Substitutions in a minibinder against DsrE

The target is the bacterial sulfur reduction protein DsrE.

Target sequence: MASCRNPRGSRWGLRPGTVAPGGGEAFKPFFVEAAVAERYLLIITHAKDDEDRANAALAFAAALAADGHEVAIFFLFEGANLARRGVAETIAGRNYAPVRDLLPLLRDAKVELMVCGACAKTYAIGAAELIEGCKIVQIPTVTALMAGRQTLTF

Starting binder sequence: QSSPEAHELYFKVGEFYLRKAEEEGDEELFRRLLRIDLKAERKGKMTEEDFREMVRLYEEAKRRRQQ

Predicted complex (target, then binder):
Amino acid sequence: MASCRNPRGSRWGLRPGTVAPGGGEAFKPFFVEAAVAERYLLIITHAKDDEDRANAALAFAAALAADGHEVAIFFLFEGANLARRGVAETIAGRNYAPVRDLLPLLRDAKVELMVCGACAKTYAIGAAELIEGCKIVQIPTVTALMAGRQTLTF
Amino acid sequence: QSSPEAHELYFKVGEFYLRKAEEEGDEELFRRLLRIDLKAERKGKMTEEDFREMVRLYEEAKRRRQQ
């Protein structure tokens, strides 16, 4: 993926604020209105078995959430291991910001996290071992969420 | 992770925190985050250290509001 920062760089500005108690004018920062939010479901099927793919999947999730989109993640197959506390922090693919740096945004953007129940059982991931906020779900729950969402599989 | 792609993602995620500070009306936090972002823009890259400091500042401000 080749990318360049736009020379303008920033999507924020300053606007006049109310007069401060000292009588001087104050400027308040503001953000230029973002594009219309979309809804995404990311199915992530890799973890330590393919760190490049796992990292890319979470980079996509972070970028989409940072743009204001609604993001849900479904961990499936080997990707179920990302739902175990402590694993995602170890993922560092080539050419990407490592996953440990992306996790705060996923938390702060309240990205929904789900893991396949059958896969959690296969990898012996108990409820007490799940990362905060991650729910064990079954396929029918996920297919119900696909309606009205763009679905990407990594 | 000093690739162009990593730095661009750090800028984008950093922008998320600027937006959050603005939405929450925390002008002091916004100014502190903005200082980091502008310094990174002048360098042409947002380093891992720059980004982690932005996250730390946001987390500190969040804890203060919850006390």

All structures and binding outcomes described here are computed predictions, not measurements.

The first variant combines Tyr10Ser, Phe16Ile and Leu34Ile. On binder helix 1, Tyr10 lies against target Ala97 and hydrogen-bonds to Asp101, while Phe16 contacts target Ala66, Leu105, Asp108 and Ala109. Leu34, on helix 2, touches target Trp12. The variant's predicted grip is far looser than before, so the starting sequence remains the working design. No reliable bound arrangement emerges. Losing two aromatic side chains from the interface is a likely cause, though the substitutions cannot be judged separately.

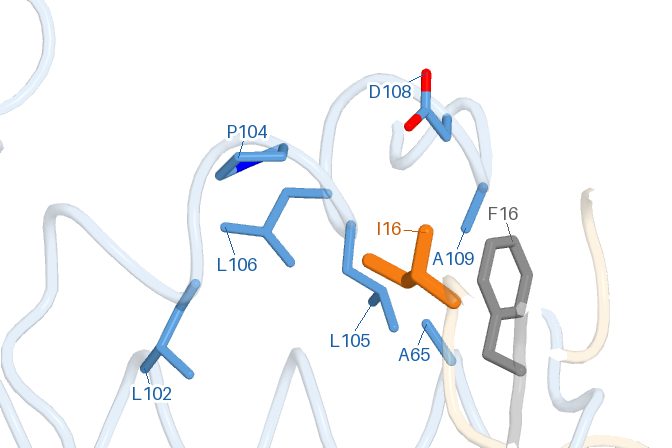
Phe16Ile laid onto the earlier design's pose near target Leu105, Asp108 and Ala109, with the old side chain gray, the new one orange and target residues blue. Each close-up shows one of several predicted models, with close polar atoms joined by dashes; the discussion ignores those that don't recur across predictions.

The next variant carries Glu8Asp, Phe11Leu and Phe51Leu. Binder Glu8 and Phe11 have no stable partner, and Phe51, on helix 3, rests against target Asp101. Relative to the working design, predicted binding is about unchanged, and the variant is not kept. Positions 8 and 11 stay free, while Leu51 only grazes Asp101. Binder Glu27 also loses its salt bridge to target Lys28, which suggests that this pairing matters little.

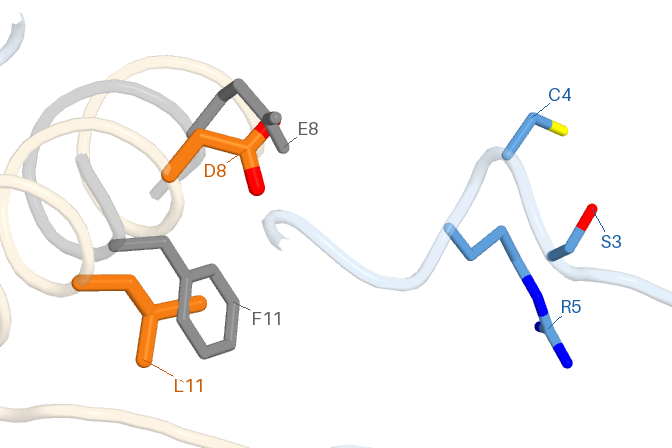
Glu8Asp and Phe11Leu, with target Ser3, Cys4 and Arg5.

Glu48Leu, Arg52Glu and Tyr58Phe all alter helix 3. Binder Glu48 forms a salt bridge with target Arg100, and binder Arg52 with target Asp101, each also lying near the other's like-charged partner. Tyr58 contacts target Asp108. In this variant, modelled recognition of the target is far poorer than in the working design. Phe58 keeps its contact, but Leu48 hardly reaches Asp101 and Glu52 puts a negative charge beside it. Losing both salt bridges and setting acid against acid plausibly explains the drop.

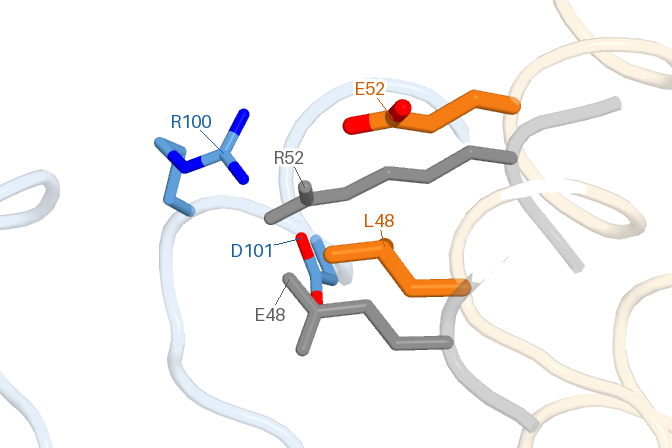
Glu48Leu and Arg52Glu, with target Arg100 and Asp101.

Tyr10Leu, Phe11Tyr and Glu15Tyr change helix 1, where Tyr10 contacts target Ala97 and Asp101, Phe11 is free, and Glu15 brushes target Arg11 and Phe31. Computed against the working design, the outcome is strongly negative for binding. The binder shifts, and neither new tyrosine makes a firm contact. Leu10 still touches Ala97 but cannot hydrogen-bond to Asp101, which may be the main loss.

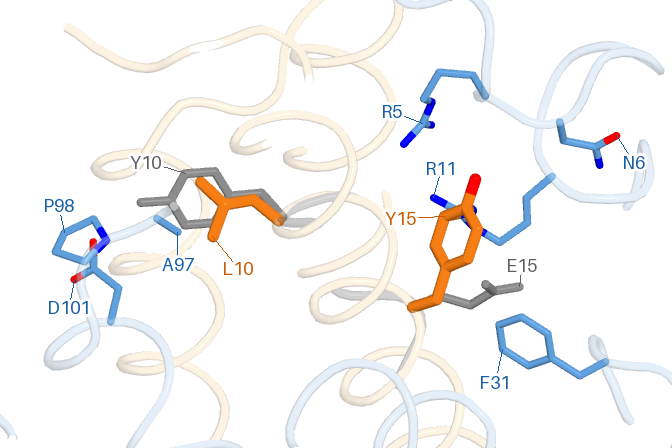
Glu15Tyr and Tyr10Leu, with target Arg11, Phe31, Ala97 and Asp101.

Pro4Ala, Glu27Leu and Glu48Tyr replace a proline with no steady contact and two glutamates paired with target Lys28 and Arg100, respectively. The prediction is that they leave the binder holding the target far less tightly. Ala4 and Leu27 have no partner. Tyr48 hydrogen-bonds to target Asp101 but gives up the Arg100 bridge, and binder Tyr17 loses its bond to the backbone of target Pro104. These losses may matter more than the Lys28 bridge, which has already appeared dispensable.

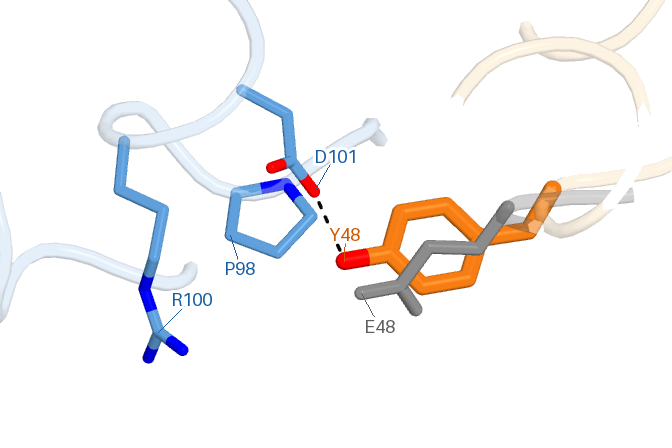
Glu48Tyr, with target Pro98, Arg100 and Asp101.

Gln1Asn, Glu5Lys and Ala6Leu sit at the binder's N-terminal end. Gln1 and Glu5 skim the target loop around Asn95, and Ala6 fits against target Tyr96 and Ala97. This variant's modelled grip is much looser than before. Asn1 and Lys5 make no steady contact, and Leu6, although larger than alanine, only brushes the loop. Position 6 may have room for just a small side chain.

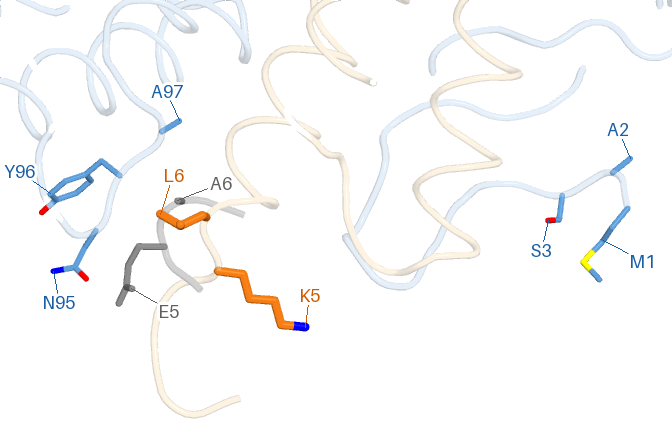
Ala6Leu and Glu5Lys, with target Asn95, Tyr96 and Ala97.

Glu5Phe, Phe16Tyr and Leu34Ala come next. Glu5 grazes target Asn95, Phe16 sits among target Ala66, Leu105, Asp108 and Ala109, and Leu34 touches target Trp12. Relative to the working design, computed binding stays about level, and nothing is carried forward. Phe5 and Ala34 keep the old contacts, as does Tyr16, which adds hydrogen bonds to the backbone of Asp108 and Ala109. The site appears to accept another aromatic ring, but the extra bonds bring no net gain in this combination.

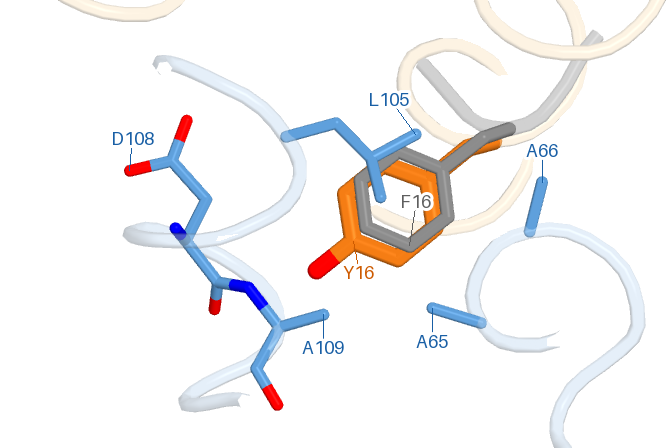
Phe16Tyr, with target Ala66, Leu105, Asp108 and Ala109.

Glu8Arg reverses the charge of a helix 1 residue with no steady target contact. Predicted recognition is about equal to that of the working design, which is retained. The new arginine also finds no partner, probably why its charge makes little difference.

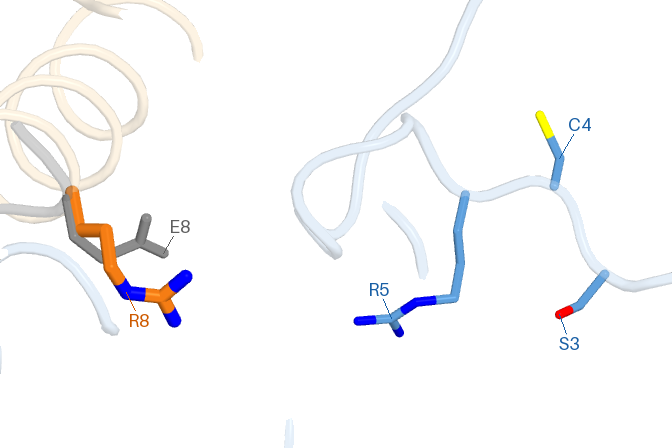
Glu8Arg, with target Ser3, Cys4 and Arg5.

Gln1Ser shortens the binder's first residue, which lightly touches the target loop between Gly93 and Pro98. The computed outcome is flat for binding, and the substitution is dropped. Ser1 has no lasting contact with the loop, so those light touches seem to contribute little.

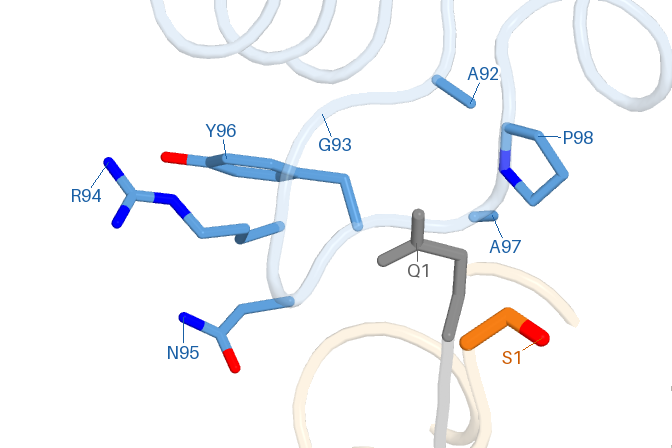
Gln1Ser, with target residues Ala92 through Pro98.

Val13Leu, Phe30Tyr and Asp37Ser span helices 1 and 2. Val13 contacts target Leu105, binder Phe30 rests on target Pro29, and Asp37 grazes target Trp12. Together they are predicted to leave the binder holding the target more tightly, and this variant becomes the working design. In a shifted pose, Leu13 reaches target Ala62 as well as Leu105, Tyr30 hydrogen-bonds to target Ser10, and Ser37 is free. Binder Tyr17 gains packing against Leu105, and binder Arg19 a salt bridge to target Glu33. Better filling of the nonpolar space between two target helices may help, though no substitution can be credited alone.

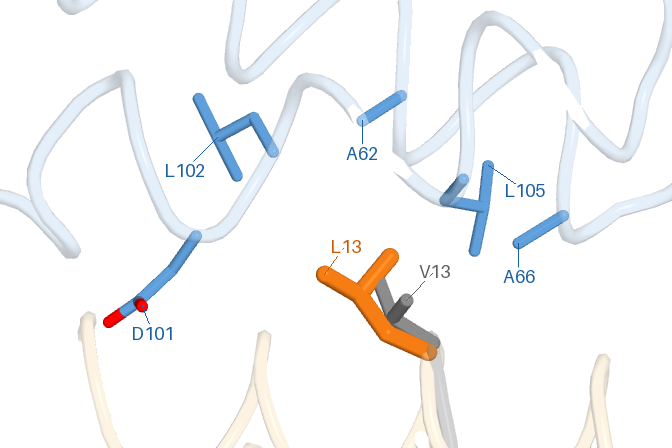
Val13Leu, with the old binder laid onto the new pose near target Ala62, Leu102 and Leu105.

Phe51Leu now appears alone, removing the ring that lies against target Asp101. The variant's predicted grip is far looser than before, and the binder cannot be placed with confidence. The same substitution is tolerated in the starting design alongside Glu8Asp and Phe11Leu, so its effect seems to depend on the surrounding sequence or pose. The contacts do not explain the difference.

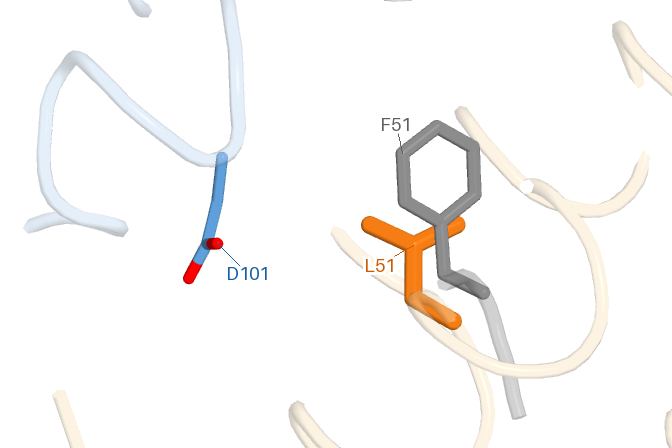
Phe51Leu, with target Asp101.

Glu48Gln neutralizes a binder residue that, in the current pose, lies near the like charge of target Asp101 and no longer pairs with target Arg100. Relative to the working design, predicted binding improves, and the substitution is carried forward. The pose shifts, and Gln48 touches and hydrogen-bonds to Asp101. An amide of similar size probably turns repulsion into attraction. The earlier leucine and tyrosine differ in shape, came with other substitutions, and replaced a glutamate that still had its salt bridge.

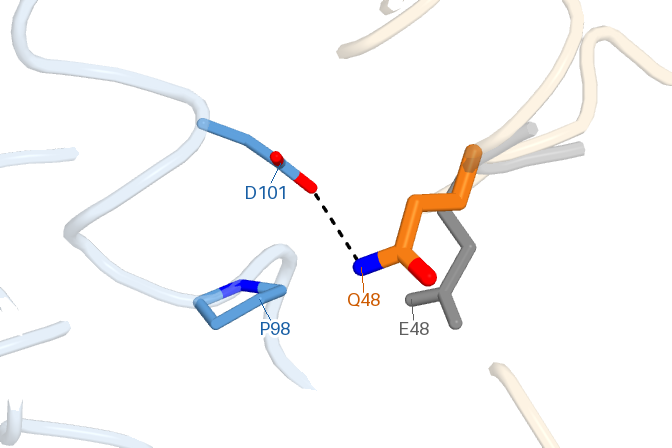
Glu48Gln, with target Pro98 and Asp101.

Leu34Lys puts a charge on helix 2, at a position that by now has no steady target contact. Modelled recognition roughly equals that of the working design, so leucine stays. The pose moves, but Lys34 finds no partner either, which fits the lack of change.

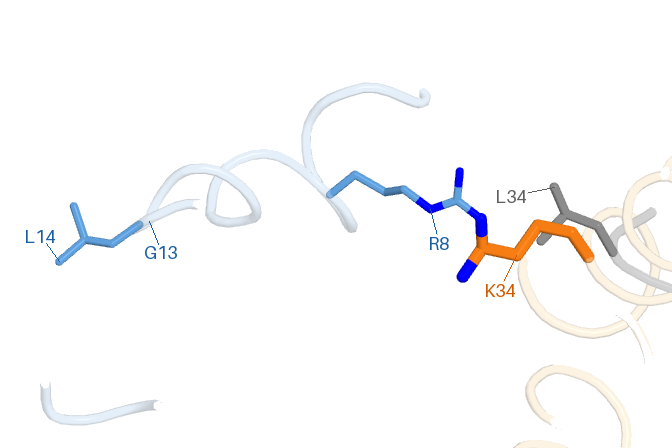
Leu34Lys, with target Arg8, Gly13 and Leu14.

Leu13Phe enlarges the binder side chain between target Ala62 and Leu105. Computed against the working design, the outcome is negative for binding. Phe13 keeps both contacts and adds target Leu102, but binder Leu9 loses target Ala59 and Ala63 and touches target Tyr96 instead. The ring may be too bulky, gaining its own contact at its neighbor's expense.

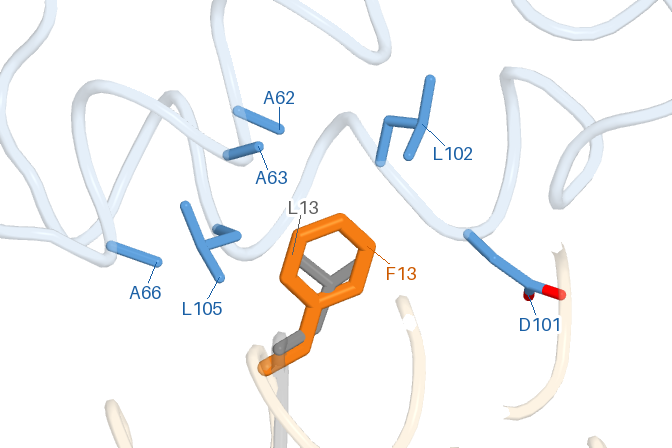
Leu13Phe, with target Ala62, Ala63, Leu102 and Leu105.

Leu38Arg changes a helix 2 residue that currently has no stable partner. It is expected to leave the binder holding the target about as tightly, and is not adopted. The pose shifts and Arg38 skims target Pro16 and Val19, apparently too lightly to matter.

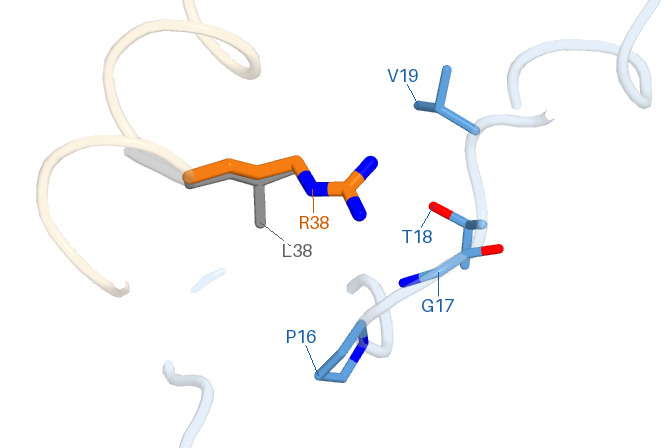
Leu38Arg, with the old binder laid onto the new pose near target Pro16 and Val19.

Phe16His, Tyr17Gln and Glu41Arg are made together. Phe16 contacts target Ala66, Leu105, Asp108 and Ala109. Tyr17 lies against target Leu105 and Asp108, hydrogen-bonding to Asp108 and the backbone of Pro104 and Leu105. Binder Glu41 is free. The variant's computed grip is far looser than before, and no dependable complex is predicted. Smaller, more polar side chains at 16 and 17 probably cannot replace the packing and bonding of the original pair.

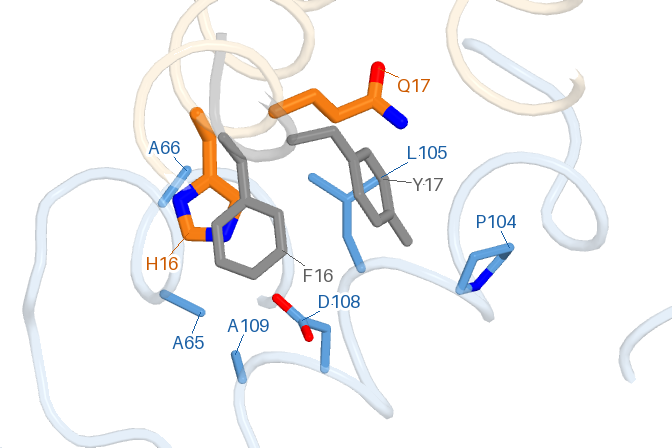
Phe16His and Tyr17Gln, with target Ala66, Pro104, Leu105, Asp108 and Ala109.

Another variant combines Phe11Ala, Phe16Trp and Leu34Glu. Of the old residues, only Phe16 steadily touches the target, at Ala66, Leu105, Asp108 and Ala109. Predicted binding improves, and all three substitutions enter the working design. Trp16 covers the same residues with a larger ring, Ala11 is free, and Glu34 lies against target Arg8. The pose shifts, and binder Lys62 gains a salt bridge to target Asp108. Broader aromatic packing and better charge matching may both contribute, but their shares are unknown.

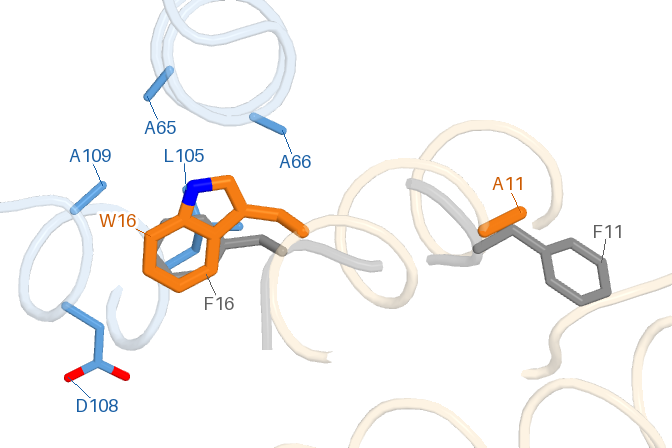
Phe16Trp and Phe11Ala, with target Ala66, Leu105, Asp108 and Ala109.

Tyr10Arg replaces the binder ring that contacts target Ala97 and hydrogen-bonds to Asp101. Predicted recognition is far poorer than in the working design, and the binder has no clear placement. Although arginine could in principle pair with aspartate, this site seems to need tyrosine's combination of ring and hydroxyl, consistent with the serine and leucine variants.

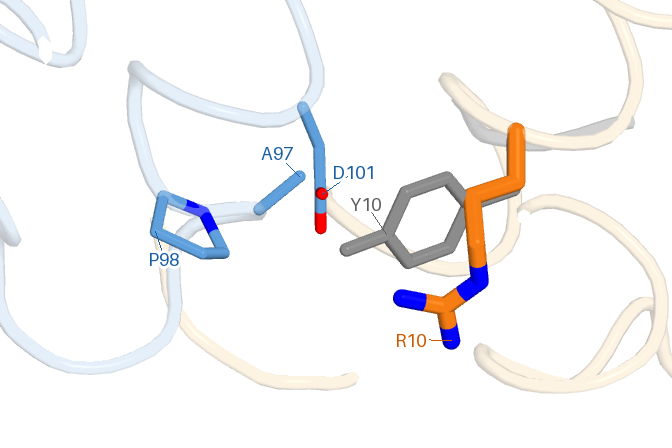
Tyr10Arg laid onto the earlier design's pose, with target Ala97, Pro98 and Asp101.

Leu38Met exchanges nonpolar side chains at a helix 2 position without steady target contact. The computed outcome is flat for binding, and leucine is retained. Despite a shift in pose, Met38 also stays unengaged, which probably accounts for the result.

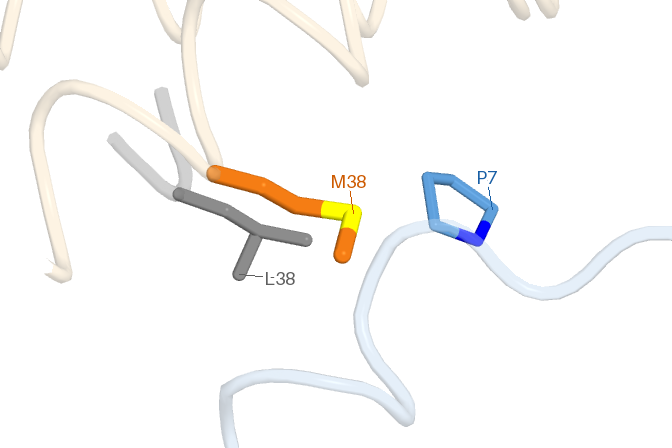
Leu38Met, with target Pro7.

The best design overall carries Phe11Ala, Val13Leu, Phe16Trp, Phe30Tyr, Leu34Glu, Asp37Ser and Glu48Gln. It is predicted to bind far better than the starting design, with a confidently modelled interface.

Final binder sequence: QSSPEAHELYAKLGEWYLRKAEEEGDEELYRRLERISLKAERKGKMTQEDFREMVRLYEEAKRRRQQ

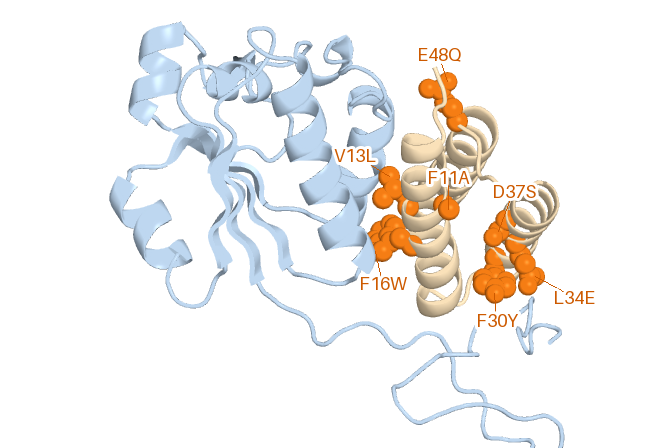
The final complex, with the target pale blue, the binder pale orange and side chains that differ from the start as orange spheres.

The predictions favor a binder whose first helix lies against the target helices spanning Ala59 to Asp67 and Arg100 to Ala109. On that binder helix, they favor a small residue at 6, leucine at 9 and 13 for the target's alanines and Leu105, tyrosine at 10 for target Asp101, a large aromatic at 16, and tyrosine at 17 to bond with target Asp108 and the nearby backbone. Binder Lys12 adds a salt bridge to target Asp67. Positions 9 and 12 are supported only by their contacts, and 6, 16 and 17 are tested only in combinations.

Around this core, the favored design meets the target's charges with polar partners. Binder Gln48 and Arg52 face target Asp101, binder Glu59 pairs with target Arg107 and binder Lys62 with target Asp108, while binder Glu27, Tyr30 and Glu34 gather around target Arg8. Binder positions 1, 8, 11, 34 and 38 appear tolerant of change. The predictions argue against replacing Tyr10, placing phenylalanine at 13 or shrinking Phe51 to leucine once the pose has shifted. With less certainty, they also disfavor bulk at 6, smaller side chains at 16 and 17, and an unpaired acid beside target Asp101.